An arginine on one of the target's helices sits in the middle of this binding site, with a glutamate right beside it. The target is a helix-turn-helix protein from Faecalibacterium, possibly just one domain of it, and the binder is an antibody Fv. Every structure and binding outcome here comes from computer prediction, with nothing measured in an assay.

The target sequence: MNFNIKKAKCALVRSGKTQVQLSRELILSRPCISRAMNGGSITNNTARRIASALGVTEESLLEDGKEY

The starting design: VH: QVQLQQSGPEVVKPGASVKMSCKASGYTFTQYSIHWVRQKPGQGLDWIGYILALFGNTDYDEKFKGKATLTSDTSTSTAYMELSSLRSEDTAVYYCARPGGEPGIGPFFAYWGQGTLVTVSS VL: DIVMTQSPDSLAVSLGERVTMNCKSSQSLYDSNDGKNFLAWYQQKPGQSPKLLIYWASNRASGVPDRFSGSGSGTDFTLTISSVQAEDVAVYYCQQEYGRPTFGGGTKLEIK

The predicted pose of the binder on its target:
């Protein structure tokens, strides 16, 4: 599963959290959080936990099938 | 308005345990961690640990592992800290604090409870 | 753990004087992914809870007077009060959030 980079970073800004903070709160490595925020491959469970901590659905962070 | 209301002062004997509360209001309790900070009389601030109610995740400074236990009750929006095997050197004010939730503030403690004084006397 | 060292331990100054206090960390607080220095300053007045003054090393929190400013980067940080007022009597703590939070020992400000 891969996040859309713009959606993920926008959700991070809106949450008021940082990547360092997410890593600590979720007990996930900083490379794992950085990989998620940069559109890298993550597990479904990791995606769900990050989305929940950001206060959004994981679907709201996924790659769109269409460009605007 | 974000508010953190802490339980009242405690006077206890050495060897006892105490459980104090931090009732949160004005925000979605599960979305932000609650941190705990100790201040001994006339001394500085010591971070104890945090709890994130969303998953029940906790972390502790090493010197508080085995001393402090952090829990929460999502139904009452309340975080708890239990201190065990109390000694006179555990006499302090204990604060709960929450990170800023506004865009831009980040992980820094923007909101503080009023503190709970725990006095351990023989 | 990241050790935070504040200096001086205490200051006594006259009203209207400029005050500078320092905070050093045992390692850099700059994170390249977030592009920020993970340092804050808190004010604690006698008998009160700490209050966030400065976040990200240099940003004033809401309601904090213009006379307070933060500067520095990496391992060396400074809090400046441009013209001390009577209500500024407090202990000032720096704090890092790069790792598990740690506080400096504090700088106590008094009026002569």
């Amino acid at each position: 599963m891969n996040f859309n980079i713009k959606k993920a970073k926008c959700a991070l800004v809106r949450s008021g959290k940082t990547q360092v903070q997410l890593s600590r709160e979720l007990i996930l490595s900083r490379p794992c959080i950085s990989r998620a925020m940069n559109g890298g491959s993550i597990t479904n469970n990791t995606a769900r936990r990050i989305a929940s901590a950001l206060g959004v659905t994981e679907e709201s962070l996924l790659e769109d099938g269409k460009e605007y | 308005q974000v508010q953190l209301q802490q339980s009242g002062p405690e006077v206890v004997k050495p060897g006892a345990s105490v459980k104090m509360s931090c009732k949160a209001s004005g925000y979605t309790f599960t979305q932000y961690s609650i941190h705990w900070v100790r201040q001994k009389p006339g001394q500085g601030l010591d971070w104890i640990g945090y709890i994130l109610a969303l998953f029940g995740n906790t972390d502790y400074d090493e010197k508080f592992k085995g001393k402090a236990t952090l829990t929460s009750d999502t139904s009452t929006s309340t975080a708890y800290m239990e201190l065990s095997s109390l000694r006179s050197e555990d006499t302090a004010v204990y604060y709960c604090a929450r990170p800023g939730g506004e865009p831009g503030i980040g992980p820094f403690f923007a909101y503080w409870g009023q503190g709970t004084l725990v006095t351990v006397s023989s | 753990d990241i050790v935070m060292t504040q200096s001086p331990d205490s200051l006594a100054v006259s009203l209207g004087e400029r005050v500078t206090m320092n905070c050093k960390s045992s390692q850099s607080l700059y994170d390249s992914n977030d592009g920020k220095n993970f340092l804050a300053w808190y004010q604690q007045k006698p008998g009160q809870s700490p209050k966030l003054l400065i976040y990200w090393a240099s940003n004033r929190a809401s309601g904090v007077p213009d006379r307070f400013s933060g500067s520095g980067s990496g391992t060396d940080f400074t809090l400046t009060i441009s013209s001390v007022q009577a209500e500024d009597v407090a202990v000032y703590y720096c704090q890092q959030e790069y790792g598990r939070p740690t506080f400096g020992g504090g700088t106590k400000l008094e009026i002569k």

Binder residues carry H: or L: for the heavy or light chain, and target residues have no prefix. Numbering runs sequentially along each chain rather than following an antibody scheme.

That central arginine is Arg24, which lies between the two chains and meets both H:Tyr50 and L:Glu97. To one side, the heavy chain covers Lys17, Glu25 to Ile27, and the helix bearing Arg49 and Ala53. To the other, the light chain covers Thr18 to Val20 and Arg30. Each variant is built on the current lead and compared with it, beginning with the starting design.

Can you tell whether L:D34Q damages the interface? Yes, binding likely suffers badly. L:Asp34, in CDR-L1, rests against Thr18 and Gln19 and hydrogen-bonds to the backbone of Gln19 and Val20. A short carboxylate is well suited to capping the exposed backbone NH groups at the start of a helix. Glutamine is longer and neutral, so it may fit that role poorly, though the variant yields no reliable pose to inspect.

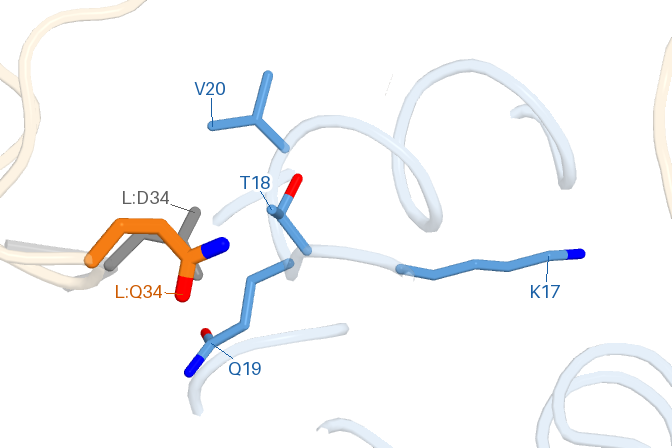
L:D34Q laid onto the earlier design's pose near Thr18, Gln19 and Val20, with the old side chain in gray, the new one in orange and target residues in blue. Throughout, dashed lines are the polar contacts of just the one model drawn; the text follows the consensus of the predictions, so the two can differ.

Relative to the current lead, is H:S33K a tighter or a looser binder? Far looser, by prediction. H:Ser33, in CDR-H1, hydrogen-bonds to Glu25, and a lysine could in principle make a salt bridge there. Yet no convincing complex forms, perhaps because the long side chain lacks room and brings positive charge close to Arg24.

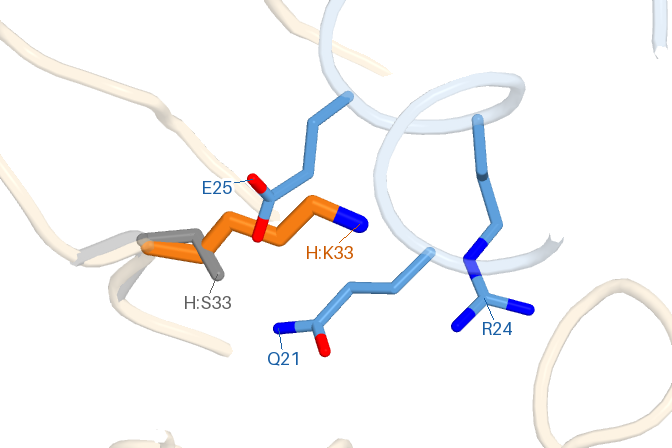
H:S33K laid onto the earlier design's pose, with Gln21, Arg24 and Glu25.

Is binding impaired by H:G101T? No, it is predicted to be preserved. H:Gly101, in CDR-H3, only grazes Arg14, Ser15 and Gly16, and threonine makes no consistent contact. With little lost or gained, the current lead stays.

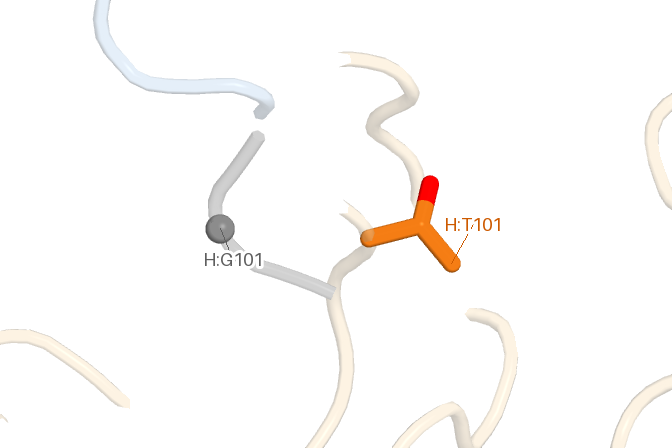
H:G101T, with the old binder laid onto the new pose and no target residue near enough to draw.

Is L:F38W likely to strengthen binding? No, it probably weakens it greatly. L:Phe38, in CDR-L1, lies against Thr18 and Val20, whose methyl groups suit an aromatic face. Tryptophan leaves the binding pose uncertain, which suggests that its second ring is too much for this space.

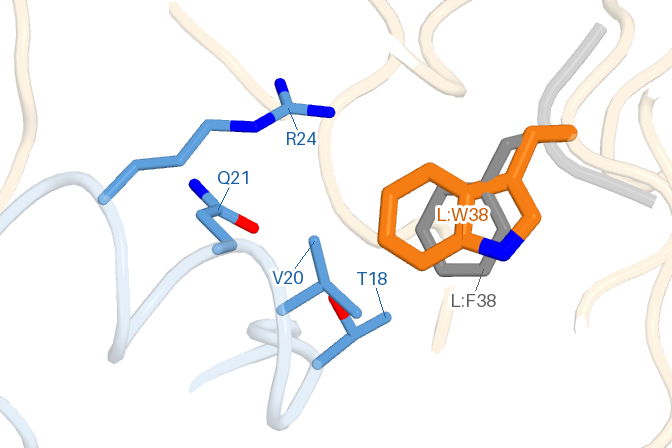
L:F38W with Thr18, Val20, Gln21 and Arg24.

Would you say L:D31G harms the interface? Yes, the predicted damage is large. L:Asp31, also in CDR-L1, touches Val20 and forms a salt bridge with Arg30. Glycine can supply neither side-chain contact and may loosen the loop as well. The model cannot place this variant with confidence.

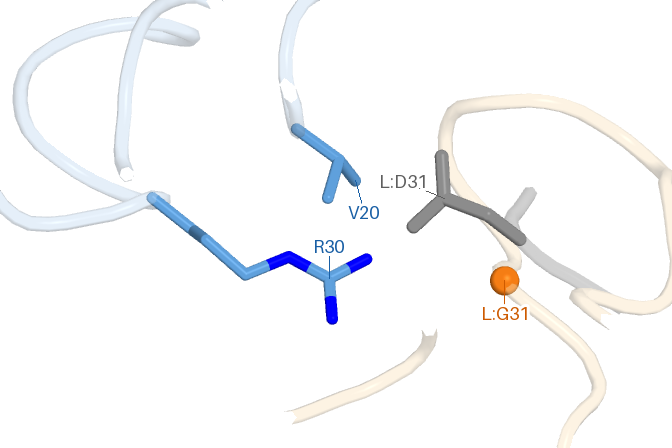
L:D31G with Val20 and Arg30.

Does H:L52Y bind more tightly or more loosely than the current lead? More tightly, the model says. H:Leu52, in CDR-H2, simply leans on Glu25. Tyrosine keeps that contact and adds a hydrogen bond to Lys17, so its reach and polar tip plausibly explain the gain. Elsewhere, L:Asn33 gains a hydrogen bond to Ser34, while Glu25 loses its bond to H:Ser33 and its packing with H:Tyr50. This variant becomes the current lead.

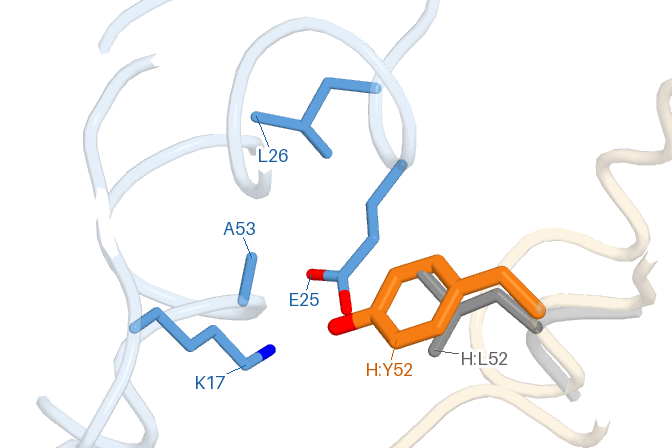
H:L52Y with Lys17, Glu25, Leu26 and Ala53.

Does L:A61L impair binding? No, the computed binding is about the same. Neither alanine nor leucine at this CDR-L2 position makes steady contact with the target, so the larger side chain has nothing there to grip. The edit is not kept.

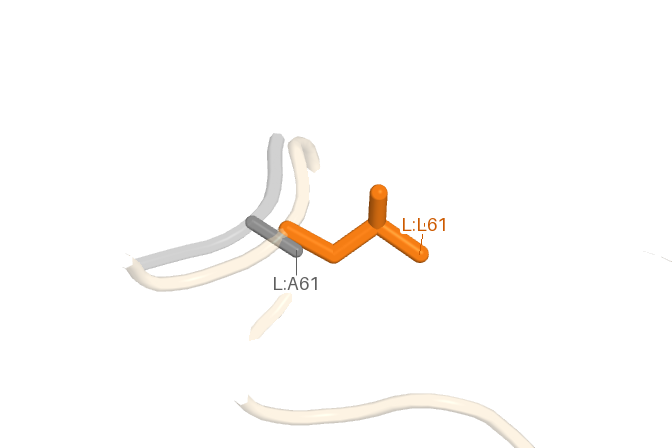
L:A61L, with no target residue near enough to draw.

Should we expect H:Y50F to strengthen binding? Yes, it likely does. H:Tyr50, in CDR-H2, packs against Arg24 and hydrogen-bonds to its backbone. Phenylalanine gives up that bond but lies against both Arg24 and Glu25. Charged side chains have nonpolar stems, and a snug fit on these two seems to be worth more than the hydroxyl. The edit joins the current lead.

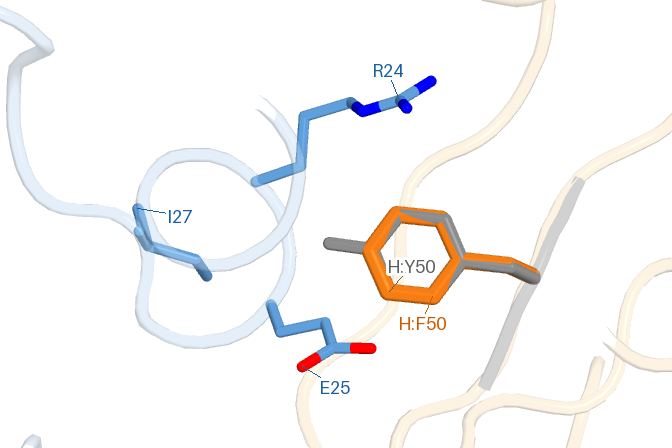
H:Y50F with Arg24, Glu25 and Ile27.

Is the interface damaged by H:Y32R+L:E97N? No, the pair likely benefits binding. In CDR-H1, H:Arg32 keeps the tyrosine's hydrogen bond to the Ser15 backbone, but replaces packing on Lys17 with a close approach of like charges. In CDR-L3, L:Asn97 keeps its backbone bond to Arg24 and trades the salt bridge for a neutral hydrogen bond. H:Gln31 also gains a bond to the Ser52 backbone.

These contacts do not readily explain the gain, and neither edit is tested alone. Both pass into the current lead.

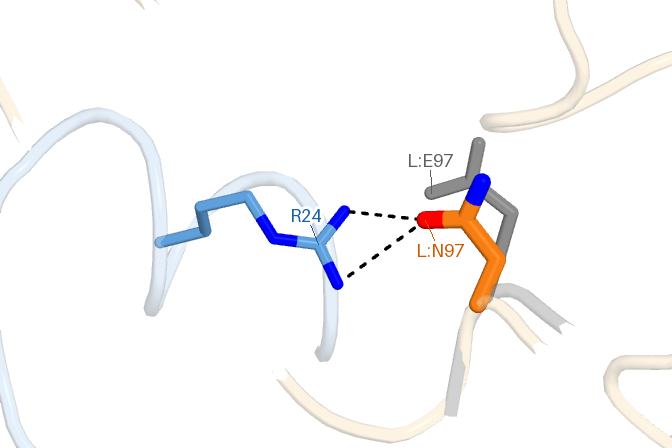
L:E97N, one of the two edits, with Arg24.

Against the current lead, is H:Y52W tighter or looser? It is modelled as much looser. H:Tyr52 by now packs on Glu25 and Ala53 and hydrogen-bonds to Lys17. Tryptophan keeps the packing and adds Leu26, and H:Ser33 regains its bond to Glu25, but the link to Lys17 disappears. That loss, perhaps with strain from the wider ring, appears to outweigh the extra contacts.

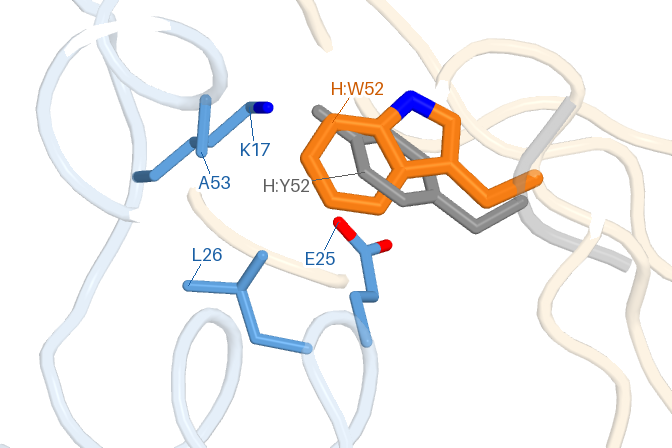
H:Y52W with Lys17, Glu25, Leu26 and Ala53.

Is binding impaired by L:N33F? Yes, according to the prediction. This CDR-L1 position exchanges its hydrogen bond to Ser34 for packing on Arg30 and Ser34. Although the H:Gly106 backbone gains a bond to Gln21, L:Phe38 loses contact with Thr18 and L:Tyr98 loses a hydrogen bond to Arg30. The ring seems to win its place at its neighbours' expense.

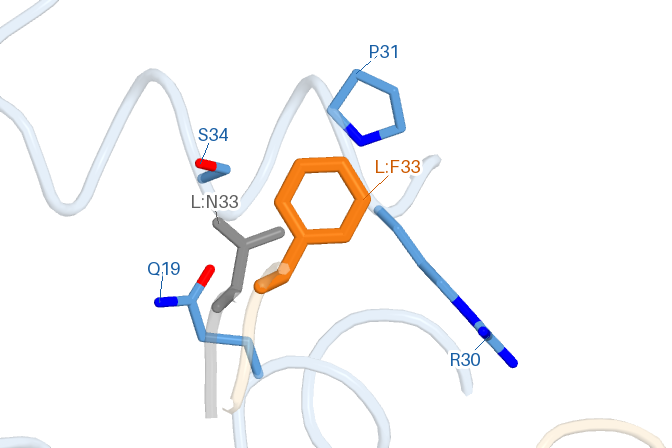
L:N33F with Gln19, Arg30, Pro31 and Ser34.

Is H:F55N+H:G106Y likely to strengthen binding? No, it probably weakens it sharply. H:Phe55, in CDR-H2, covers Leu26 and Arg49, whereas asparagine offers only a hydrogen bond to the Glu25 backbone. In CDR-H3, H:Gly106 skims Gly16, Thr18 and Gln21, and its replacement tyrosine packs on Gly16. L:Asp31 also loses touch with Val20. Uncovering a hydrophobic patch and crowding a glycine position are both plausible costs, and this variant cannot separate them.

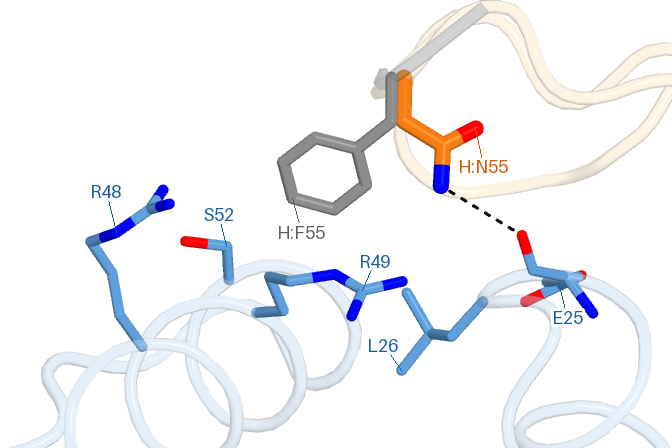
H:F55N, one of the two edits, with Glu25, Leu26, Arg49 and Ser52.

Can you say whether H:F50Y+H:P107A hurts the interface? Yes, binding likely suffers. The restored H:Tyr50 recovers its bond to the Arg24 backbone but drops the packing on Glu25. In CDR-H3, H:Pro107 had rested on Gln21, and alanine only brushes Thr18 and Gln21, though the H:Gly106 backbone picks up a bond to Gln21. The result agrees with the earlier preference for H:Phe50, so the proline's own contribution remains unknown.

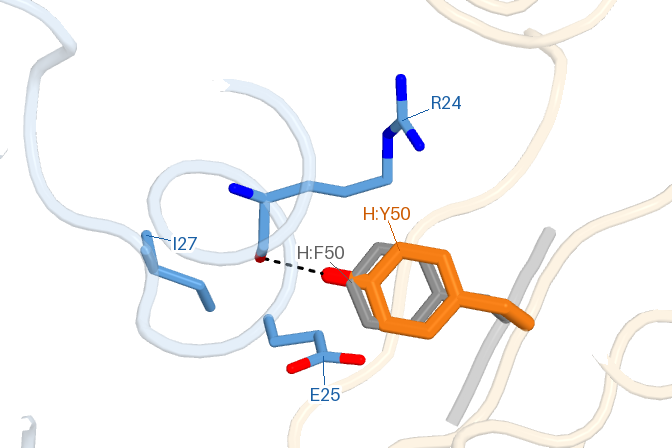
H:F50Y, one of the two edits, with Arg24, Glu25 and Ile27.

Is L:F38Y a tighter or a looser binder than the current lead? Neither, as the predicted affinity roughly matches. Tyrosine keeps the packing on Thr18 and Val20 and adds a hydrogen bond to Thr18. H:Gly106 bonds to Gln21 and L:Tyr98 reaches Val20, but L:Asp31 loses Val20, L:Asn33 loses Ser34, and L:Asp34 loses its packing on Thr18. The changes seem to cancel, and the current lead keeps phenylalanine.

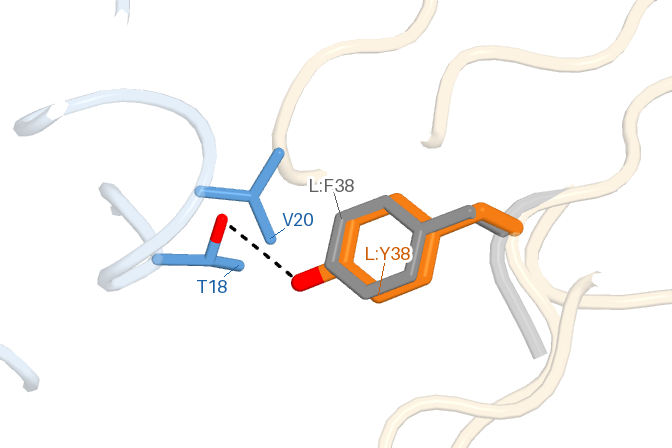
L:F38Y with Thr18 and Val20.

Does L:D31L impair binding? Yes, the model finds it impaired. In the current lead, L:Asp31 packs on Val20 without its original salt bridge, yet hydrophobic leucine hardly reaches Val20 or Arg30. L:Asn33 loses its bond to Ser34, and L:Asp34 loses both its packing on Thr18 and its bond to the Gln19 backbone. Together with the glycine result, this suggests that aspartate helps hold CDR-L1 in shape.

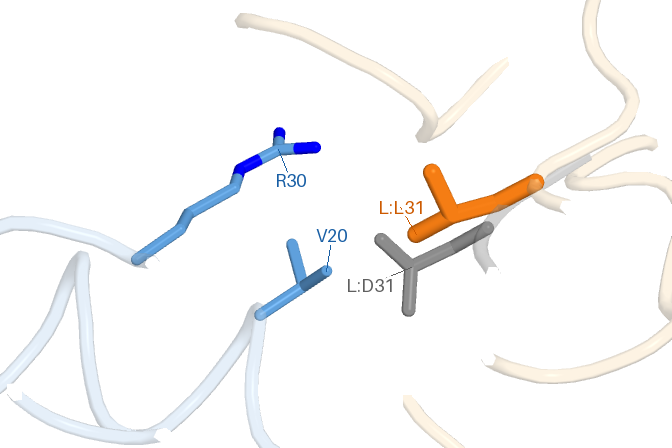
L:D31L with Val20 and Arg30.

Would H:N57F be expected to strengthen binding? No, it probably weakens it. H:Asn57, in CDR-H2, touches Ile27 and hydrogen-bonds to the Glu25 backbone. Phenylalanine spreads over Leu26, Ile27 and Arg49 but cannot make that bond. Covering a backbone group without giving it a partner may cost more than the added packing returns.

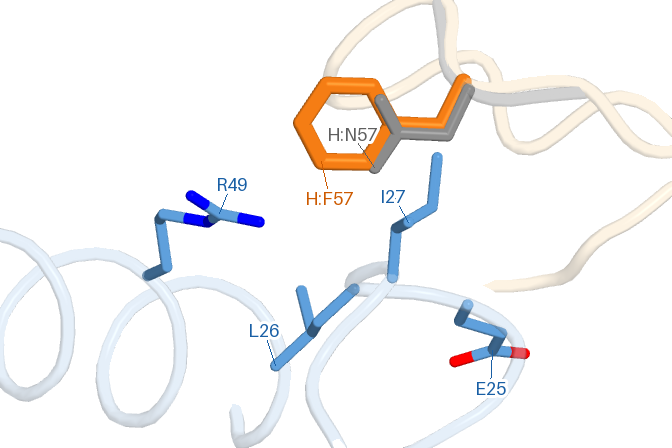
H:N57F with Glu25, Leu26, Ile27 and Arg49.

Would you say H:Y52D damages the interface? Yes, binding is predicted to suffer. Aspartate loses tyrosine's bond to Lys17 and its packing on Glu25 and Ala53, and puts a negative charge beside Glu25, where repulsion is likely. Of the four residues seen at this position, only tyrosine both packs on Glu25 and bonds to Lys17.

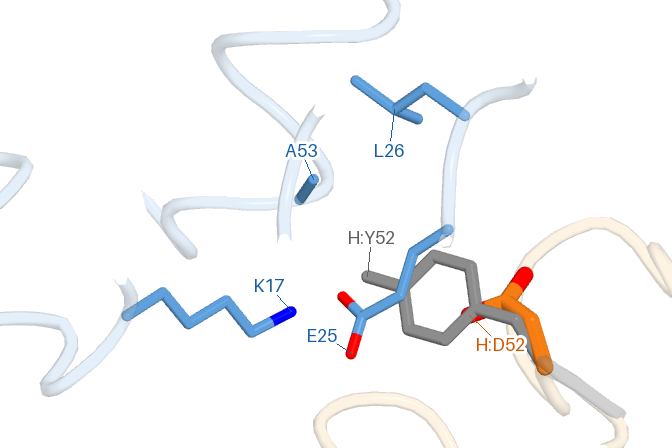
H:Y52D with Lys17, Glu25, Leu26 and Ala53.

The best design overall therefore carries H:Y32R+H:Y50F+H:L52Y+L:E97N. It is predicted to bind far better than the starting design, with a confidently modelled interface.

Its sequence: VH: QVQLQQSGPEVVKPGASVKMSCKASGYTFTQRSIHWVRQKPGQGLDWIGFIYALFGNTDYDEKFKGKATLTSDTSTSTAYMELSSLRSEDTAVYYCARPGGEPGIGPFFAYWGQGTLVTVSS VL: DIVMTQSPDSLAVSLGERVTMNCKSSQSLYDSNDGKNFLAWYQQKPGQSPKLLIYWASNRASGVPDRFSGSGSGTDFTLTISSVQAEDVAVYYCQQNYGRPTFGGGTKLEIK

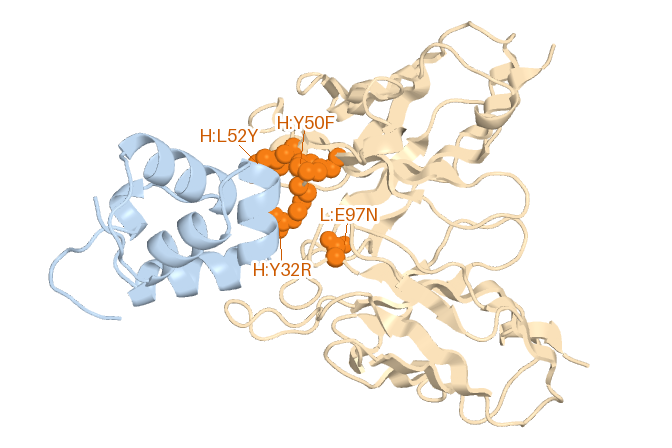
The final complex, with the target in pale blue, the binder in pale orange and the side chains that differ from the start as orange spheres.

So what does this target want from a binder? On the heavy chain, the predictions favor H:Phe50 across the stems of Arg24 and Glu25, H:Tyr52 reaching from Glu25 to Lys17, and H:Asn57 bonding to the Glu25 backbone. H:Phe55 over Leu26 and Arg49, and H:Pro107 on Gln21, look worth keeping, though neither is tested alone. H:Arg32 and L:Asn97 are supported only as a pair.

On the light chain, the predictions favor short polar side chains in CDR-L1: L:Asp31 beside Val20, L:Asn33 at Ser34, and L:Asp34 against the backbone of Gln19 and Val20. L:38 suits a single aromatic ring, phenylalanine or tyrosine, over Thr18 and Val20. CDR-L3 supplies hydrogen bonds to Arg24 and, through L:Tyr98, to Arg30.

The predictions argue against tryptophan at H:52 or L:38, lysine at H:33, aspartate at H:52, glutamine at L:34, and glycine or leucine at L:31. They also disfavor trading the hydrogen bonds of L:Asn33 or H:Asn57 for a phenylalanine ring. At this site, how well a side chain fits appears to matter more than how many residues it touches.